# Shaping a nanobody against a Streptomyces PP2C phosphatase

The target was a PP2C family protein-serine/threonine phosphatase from Streptomyces sp. NRRL WC-3549, and the sequence used may represent just one domain. The binder was a nanobody (VHH) of 113 residues.

Target sequence: RDVYKRQVPTGGGLQVGGDWYDVIPLPNGRIALIIGDVQGHDVRAAGLMGQLRIALRAYASEGHRPDAVLARASRFLSGLTHAYEPADGEDAVAAARFATCLYAEADPDSGTLDIARAGHPDPVVISVDGTAVIRQTAGGLPLGIETDTDYPTTRVVLGAGETIMLCTDGLIET

Starting nanobody: QVQLVESGGGLVQPGRSLRLSCAASGYTLSNQFVAWYRQAPGKQRELVASIFRFDNTHYADSVKGRFTISRDNGKNTVYLQMNSLKPEDTAVYYCNVNPSGYWGQGTQVTVSS

Predicted structure:
């Protein structure tokens, strides 16, 4: 359960923490920042996490915007979970799987981040004086709940010396 | 065995309120994704409201500002407070955990003059 810190070149900062995260350079000098978690701690959850990470990287690399990346990822995960047949005696409730995800596209030149969120905690903005404020974002359902659902994008602009922190569920729970 | 029991439905006049309860046995609801769905006759089941860890909530546009989902982990129960009820809210309401294939009997809500 880690918190990762990264400062945006325009004087803003960025922290990323979680069970899984990816940093993907994009065309035009932008950066995709992805943090997420698949429900469960077994081999199946780990396999779904691997598949989801690959899918998210592919969607981001194709130039989809944050809302479209998460919508596609949710459809992808729904297809995987619908194809799963529970073993004999396995409770259907216990076999269900979904994921949380926050996908941010950062523009280091302007200090802006475009953020889509699927059931994941809101980011925290830390001012130059050390004040930390939860930056509420428009969010959507966790990935895999609904095949066709919206993941509205919220723009966050970091001022000089400000840091944005992306946290895991585990850090928030403590 | 996991059981989810919905209760609290009834017949009410437009503009009134109801509180639905979803009580679970055989499974702990804390930190799980729990959602209320509804199904009117001849229509598909639709998601109405959901609650997840850290009280992260989601609402269908048709109920935003009128419905509130909450949970009581001590009672292993999730609630749906439904205010300013409209005839369009008439449906059987179901609670579901972790988008599972298990559905209980539901509870009927009827809003009419």

Residues are numbered sequentially along each chain, without an antibody numbering scheme. The site on the target had a hydrophobic side, including V93, F98, L141, P142 and I145, and an acidic side, including D37, D169 and E173. All three nanobody CDR loops reached the hydrophobic side, while CDR2 also met the acids, its R53 forming salt bridges with target D37 and D169.

Every structure and change in binding described here was predicted, and none was measured. Each round made a substitution in the parent, meaning the best design up to that point.

## Round 1: F54→R

F54, in the binder's CDR2, rested against target P121, D169, I172 and E173. The prediction was that F54→R, if tested, should come out far behind the parent, which was kept.

The variant could not be placed reliably on the target. Arginine might seem a natural partner for the nearby acids, but in this parent the charge apparently did not make up for the ring's packing.

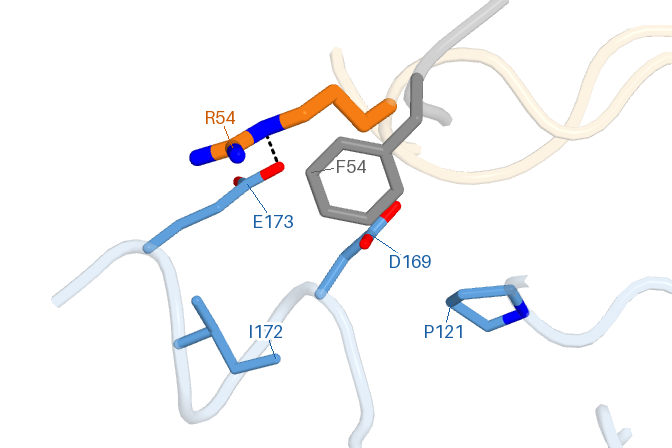
F54→R, with the old side chain in gray, the new one in orange, and target P121, D169, I172 and E173 in blue. Throughout, dashed lines are the polar contacts of just the one model drawn; the text goes by what most predictions agree on, which may be fewer bonds.

## Round 2: F52→S

Nearby in CDR2, F52 lay against target F98 and T100. The predicted affinity with F52→S was a decline from the parent, and the substitution was dropped.

No dependable model of the complex emerged. Serine is small and polar, so it probably left bare the surface that the phenyl ring had covered.

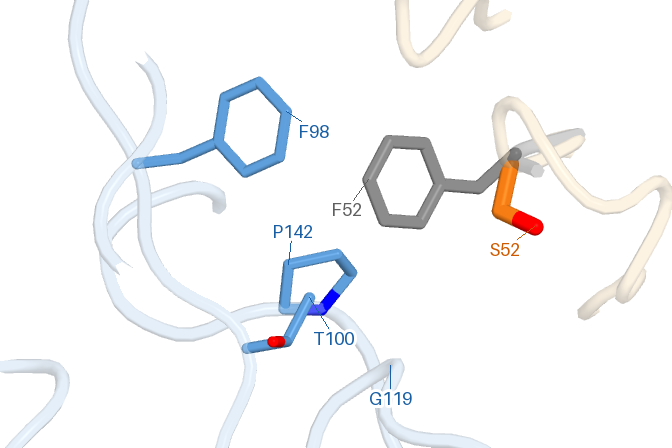
F52→S, overlaid on the parent's pose, with target F98, T100, G119 and P142.

## Round 3: F33→V

F33 of CDR1 sat among target F98, L141, P142 and I145. Relative to the parent, F33→V was predicted to be highly detrimental to binding, so phenylalanine stayed.

The variant's contacts were too uncertain to read. Valine is hydrophobic but short and branched near the backbone, which suggests that this patch needed reach and shape as well as a nonpolar partner.

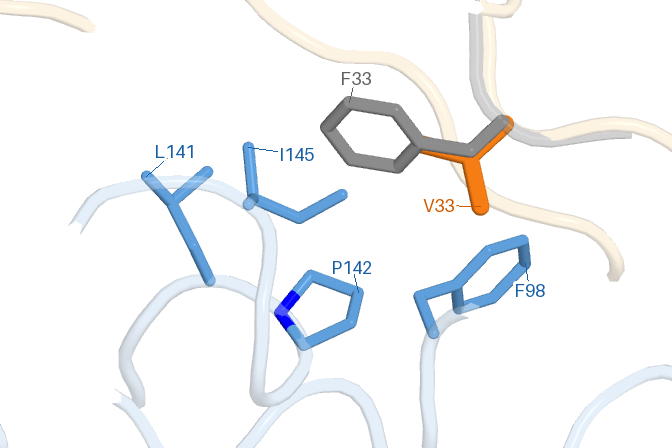
F33→V, overlaid on the parent's pose, with target F98, L141, P142 and I145.

## Round 4: S50→E

S50 of CDR2 only grazed target L141. The S50→E substitution severely compromised predicted affinity and was discarded.

The binder found no convincing position on the target. A plausible reason is that glutamate brought a larger, charged group up to a leucine, where it would lose water without gaining a partner for its charge.

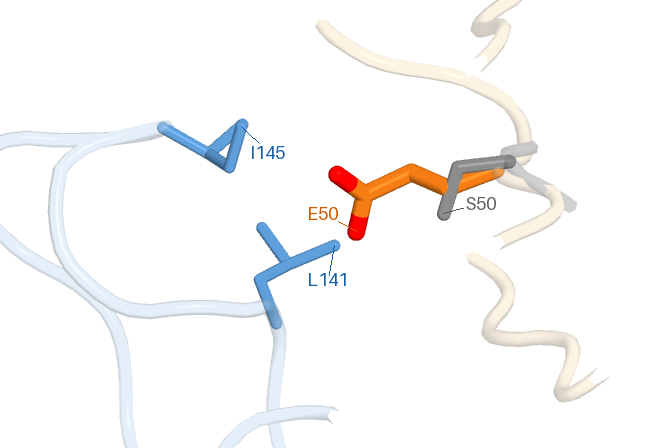
S50→E, overlaid on the parent's pose, with target L141 and I145.

## Round 5: S50→D

The same serine, at the fringe of target L141, was next replaced with the shorter acid. What S50→D produced was much weaker predicted binding, and the parent stood.

Again the bound arrangement was uncertain. Shortening the side chain had not rescued it, which pointed to the carboxylate, more than length alone, as the trouble.

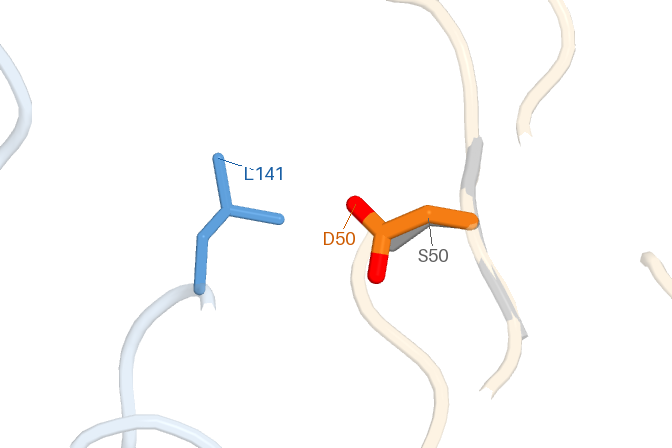
S50→D, overlaid on the parent's pose, with target L141.

## Round 6: F54→G

Consider F54→G, which removed the CDR2 ring lying against target P121, D169, I172 and E173. It was expected to worsen binding greatly and was not kept.

There was no trustworthy structure to inspect. Glycine offers no side chain and loosens the backbone. Together with round 1, the result suggested that the starting design leaned on this ring to seat CDR2.

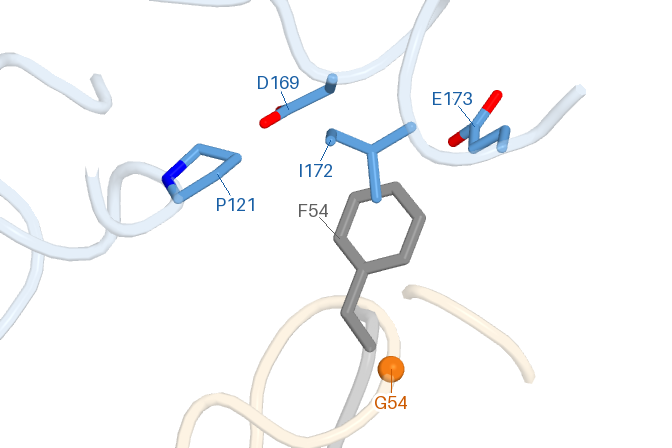
F54→G, overlaid on the parent's pose, with target P121, D169, I172 and E173.

## Round 7: F33→L

This round returned to the CDR1 ring that touched target F98, L141, P142 and I145. If tested, F33→L would be expected to finish behind the parent, so it was set aside.

Leucine still met target F98, P142 and I145 but lost L141, and the binder moved. New contacts formed with target Q39, R117 and E146, while binder Y27 and S100 left target V93 and binder P99 left target I145. The setback was milder than with valine, consistent with a longer aliphatic chain partly replacing the ring.

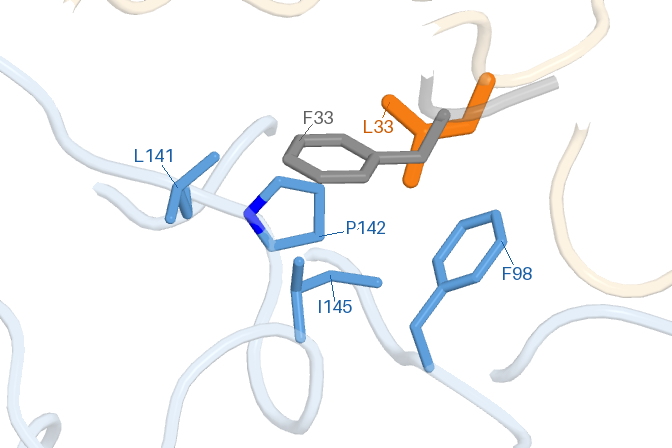
F33→L with target F98, L141, P142 and I145.

## Round 8: H58→Q

H58 of CDR2 leaned on target L141. For H58→Q, computed affinity declined from that of the parent, which remained in place.

Glutamine lay against target G140 and hydrogen-bonded to its backbone, but no longer covered L141. The binder shifted, and among other changes its Q32 gained a hydrogen bond to target Q39 while its R53 lost the salt bridge to target D169. The new hydrogen bonds apparently did not repay those losses.

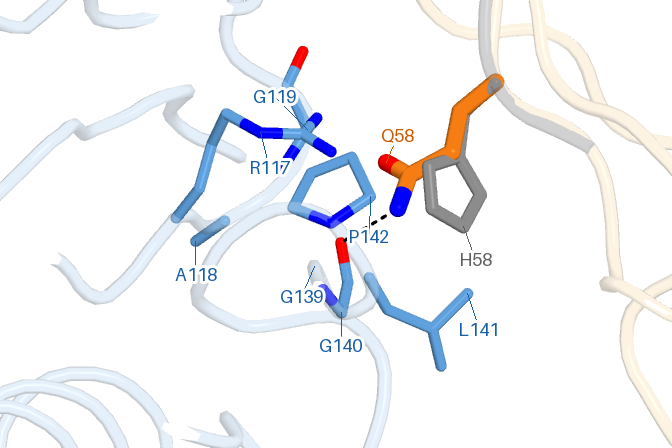
H58→Q, with the old binder overlaid on the new pose, near target R117, G139, G140, L141 and P142.

## Round 9: N56→V

N56 of CDR2 made only glancing contact with target R117 and G119. N56→V was predicted to be beneficial for binding, and the variant became the parent.

Valine settled against target G119, H120 and P121. Elsewhere, binder F54, H58 and N98 picked up target T168, G140 and V93, respectively. A compact nonpolar side chain probably fitted this stretch of loop better than an amide, which is costly to bury without hydrogen bonds.

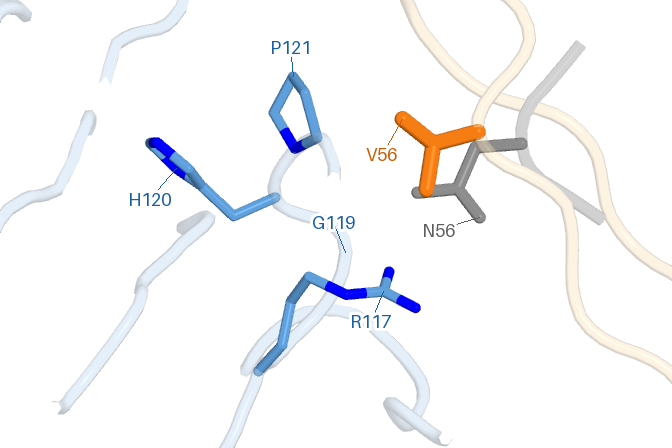
N56→V with target R117, G119, H120 and P121.

## Round 10: S50→T

In the parent now carrying V56, S50 of CDR2 still just brushed target L141. The S50→T substitution left predicted affinity about the same and was not adopted.

Threonine's contact was equally faint. Binder V2 and Y27 gained target D91 and A94, while binder N98 and P99 lost target F98 and I145, changes that may have offset each other. The position seemed to tolerate a small neutral residue where the acids had fared badly.

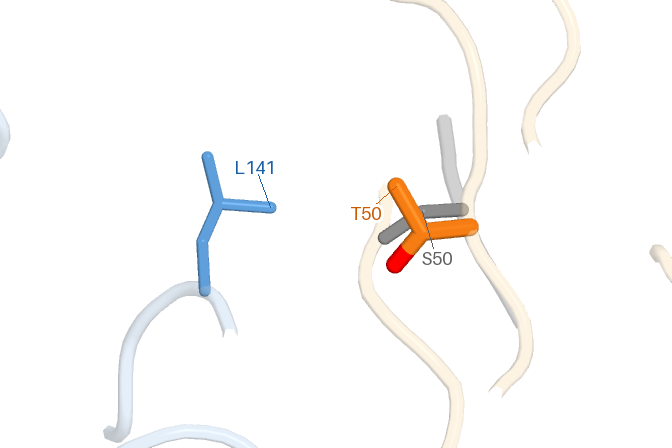
S50→T with target L141.

## Round 11: P99→W

P99 of CDR3 nestled against target F98 and I145. What P99→W yielded in the prediction was far weaker binding, so proline was retained.

No reliable complex was obtained. Although tryptophan suits hydrophobic surfaces, its bulk may not have fitted here, and removing proline may also have relaxed a useful bend in the short CDR3.

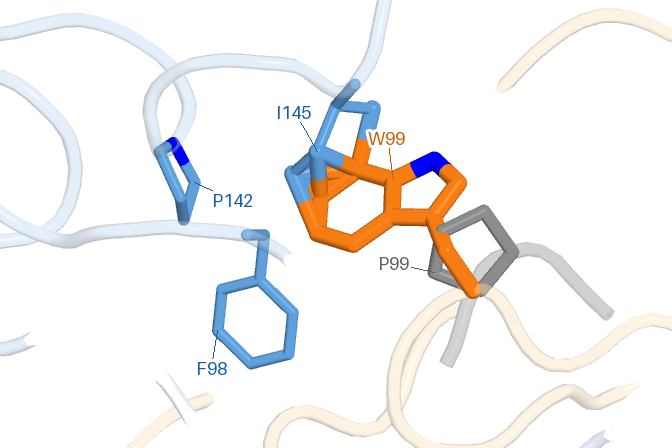
P99→W with target F98, P142 and I145.

## Round 12: H58→Y

Consider H58→Y, at a CDR2 position that by now touched both G140 and L141 of the target. It was predicted to improve binding and joined V56 in the new parent.

Tyrosine met the same residues, so the contacts alone did not explain the gain. Its larger ring may have covered the leucine and the exposed glycine backbone more fully.

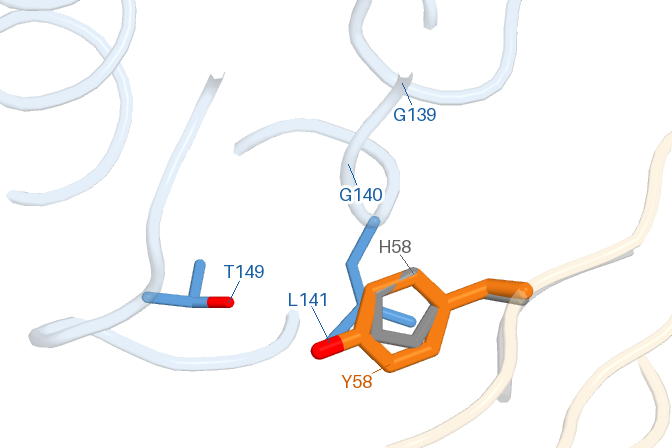
H58→Y with target G139, G140, L141 and T149.

## Round 13: G101→E

G101 of CDR3 scarcely reached target V93. If tested, G101→E would be expected to come out about level with the parent, and it was not carried forward.

Glutamate rested on target A92 but formed no salt bridge. Its charge could probably stay in water at this edge of the interface, costing little and adding little.

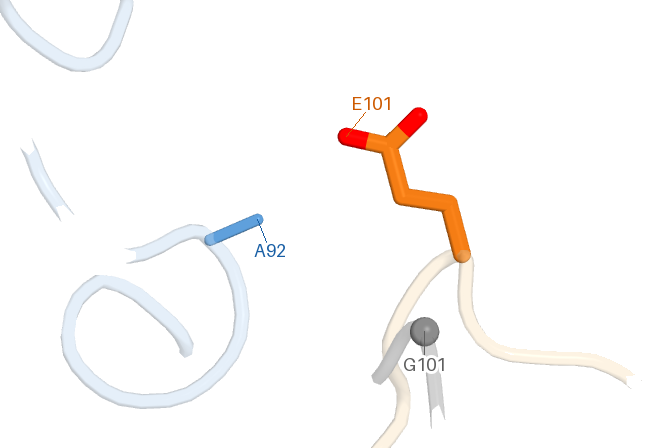
G101→E with target A92.

## Round 14: Y58→M

Y58 of CDR2 covered target G140 and L141. Modelled affinity for Y58→M showed a steep decline from the parent, so tyrosine stayed.

Methionine touched target G139 as well as G140 and L141. Binder Q32 and F52 gained contacts with target Q39 and P142, but binder F33 lost target F98. Since glutamine had trailed histidine and methionine trailed tyrosine, a flat, rigid ring seemed to matter more here than reaching additional neighbors.

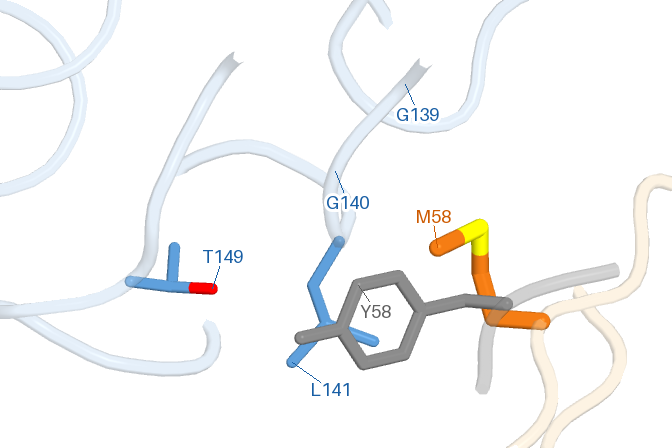
Y58→M with target G139, G140, L141 and T149.

## Round 15: F54→R

In the parent carrying V56 and Y58, F54 of CDR2 lay against target P121, T168 and D169. Relative to this parent, F54→R was predicted to benefit binding, and it was adopted.

Arginine kept the contact with target P121 and hydrogen-bonded to the backbone of T168, with no salt bridge of its own. Binder V2 and Y27 gained target D91 and A94, while binder P99 lost target F98 and I145.

The same substitution had fallen far behind in round 1, and the two parents differed only by N56→V/H58→Y. Those residues may have anchored CDR2 well enough to free position 54 for a polar role, although neither could be credited separately.

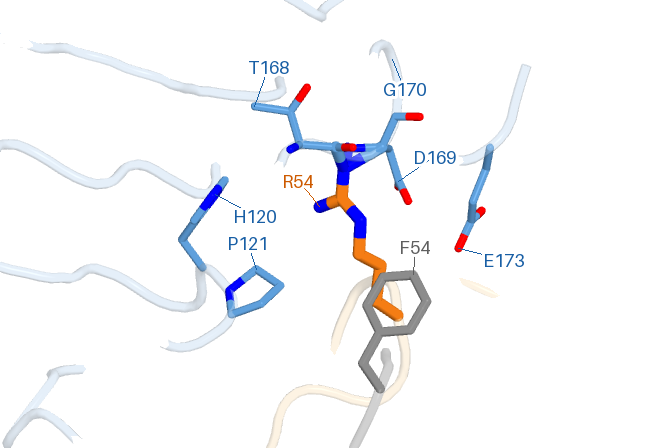
F54→R with target H120, P121, T168, D169, G170 and E173.

## Round 16: S30→I

S30 of CDR1 had no persistent contact with the target. The S30→I substitution compromised predicted affinity and was left out.

Isoleucine found no lasting partner either, yet the binder shifted. Its F33, N98 and P99 gained target L141, F98 and I145, while its V2 and Y27 lost target D91 and A94. The effect was presumably indirect, perhaps acting through the shape of CDR1.

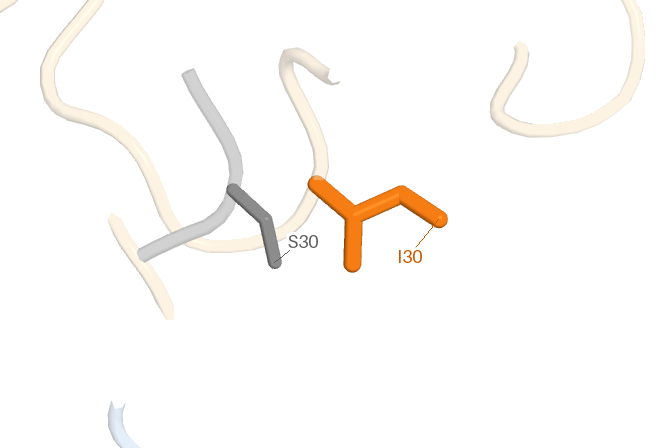
S30→I, with no target residue near enough to be drawn.

## The resulting design

The best design was the one from round 15, carrying F54→R/N56→V/H58→Y. It was predicted to bind far better than the start, and its interface was modelled with confidence.

Final nanobody: QVQLVESGGGLVQPGRSLRLSCAASGYTLSNQFVAWYRQAPGKQRELVASIFRRDVTYYADSVKGRFTISRDNGKNTVYLQMNSLKPEDTAVYYCNVNPSGYWGQGTQVTVSS

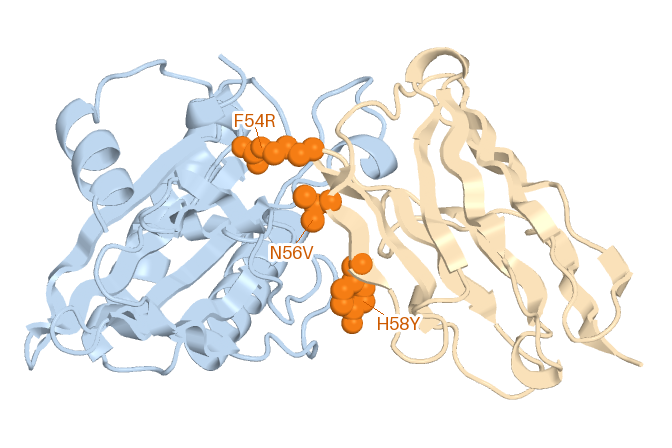
The whole final complex, with the target in pale blue, the binder in pale orange, and side chains that differ from the start as orange spheres.

## What this target wants from a binder

The predictions favored aromatic rings against the hydrophobic side of the site: binder F33 on target F98, P142 and I145, binder F52 around target F98 and T100, and binder Y58 on target G140 and L141. They also favored a compact nonpolar valine at binder position 56, facing target G119, H120 and P121.

Polar contacts completed the modelled interface. Binder R53 paired with target D37, and binder V2, Q32, N98 and S100 formed hydrogen bonds, though none of these residues was varied. At binder position 54, arginine reaching the backbone of target T168 was favored only in the parent that already held V56 and Y58, so a rejected substitution can merit another try after its neighbors change.

On the binder, the predictions argued against shrinking the rings at 33 and 52, flexible chains at 58, glycine at 54, tryptophan in place of P99, and isoleucine at 30. They favored keeping position 50 small and neutral, with no acid beside target L141.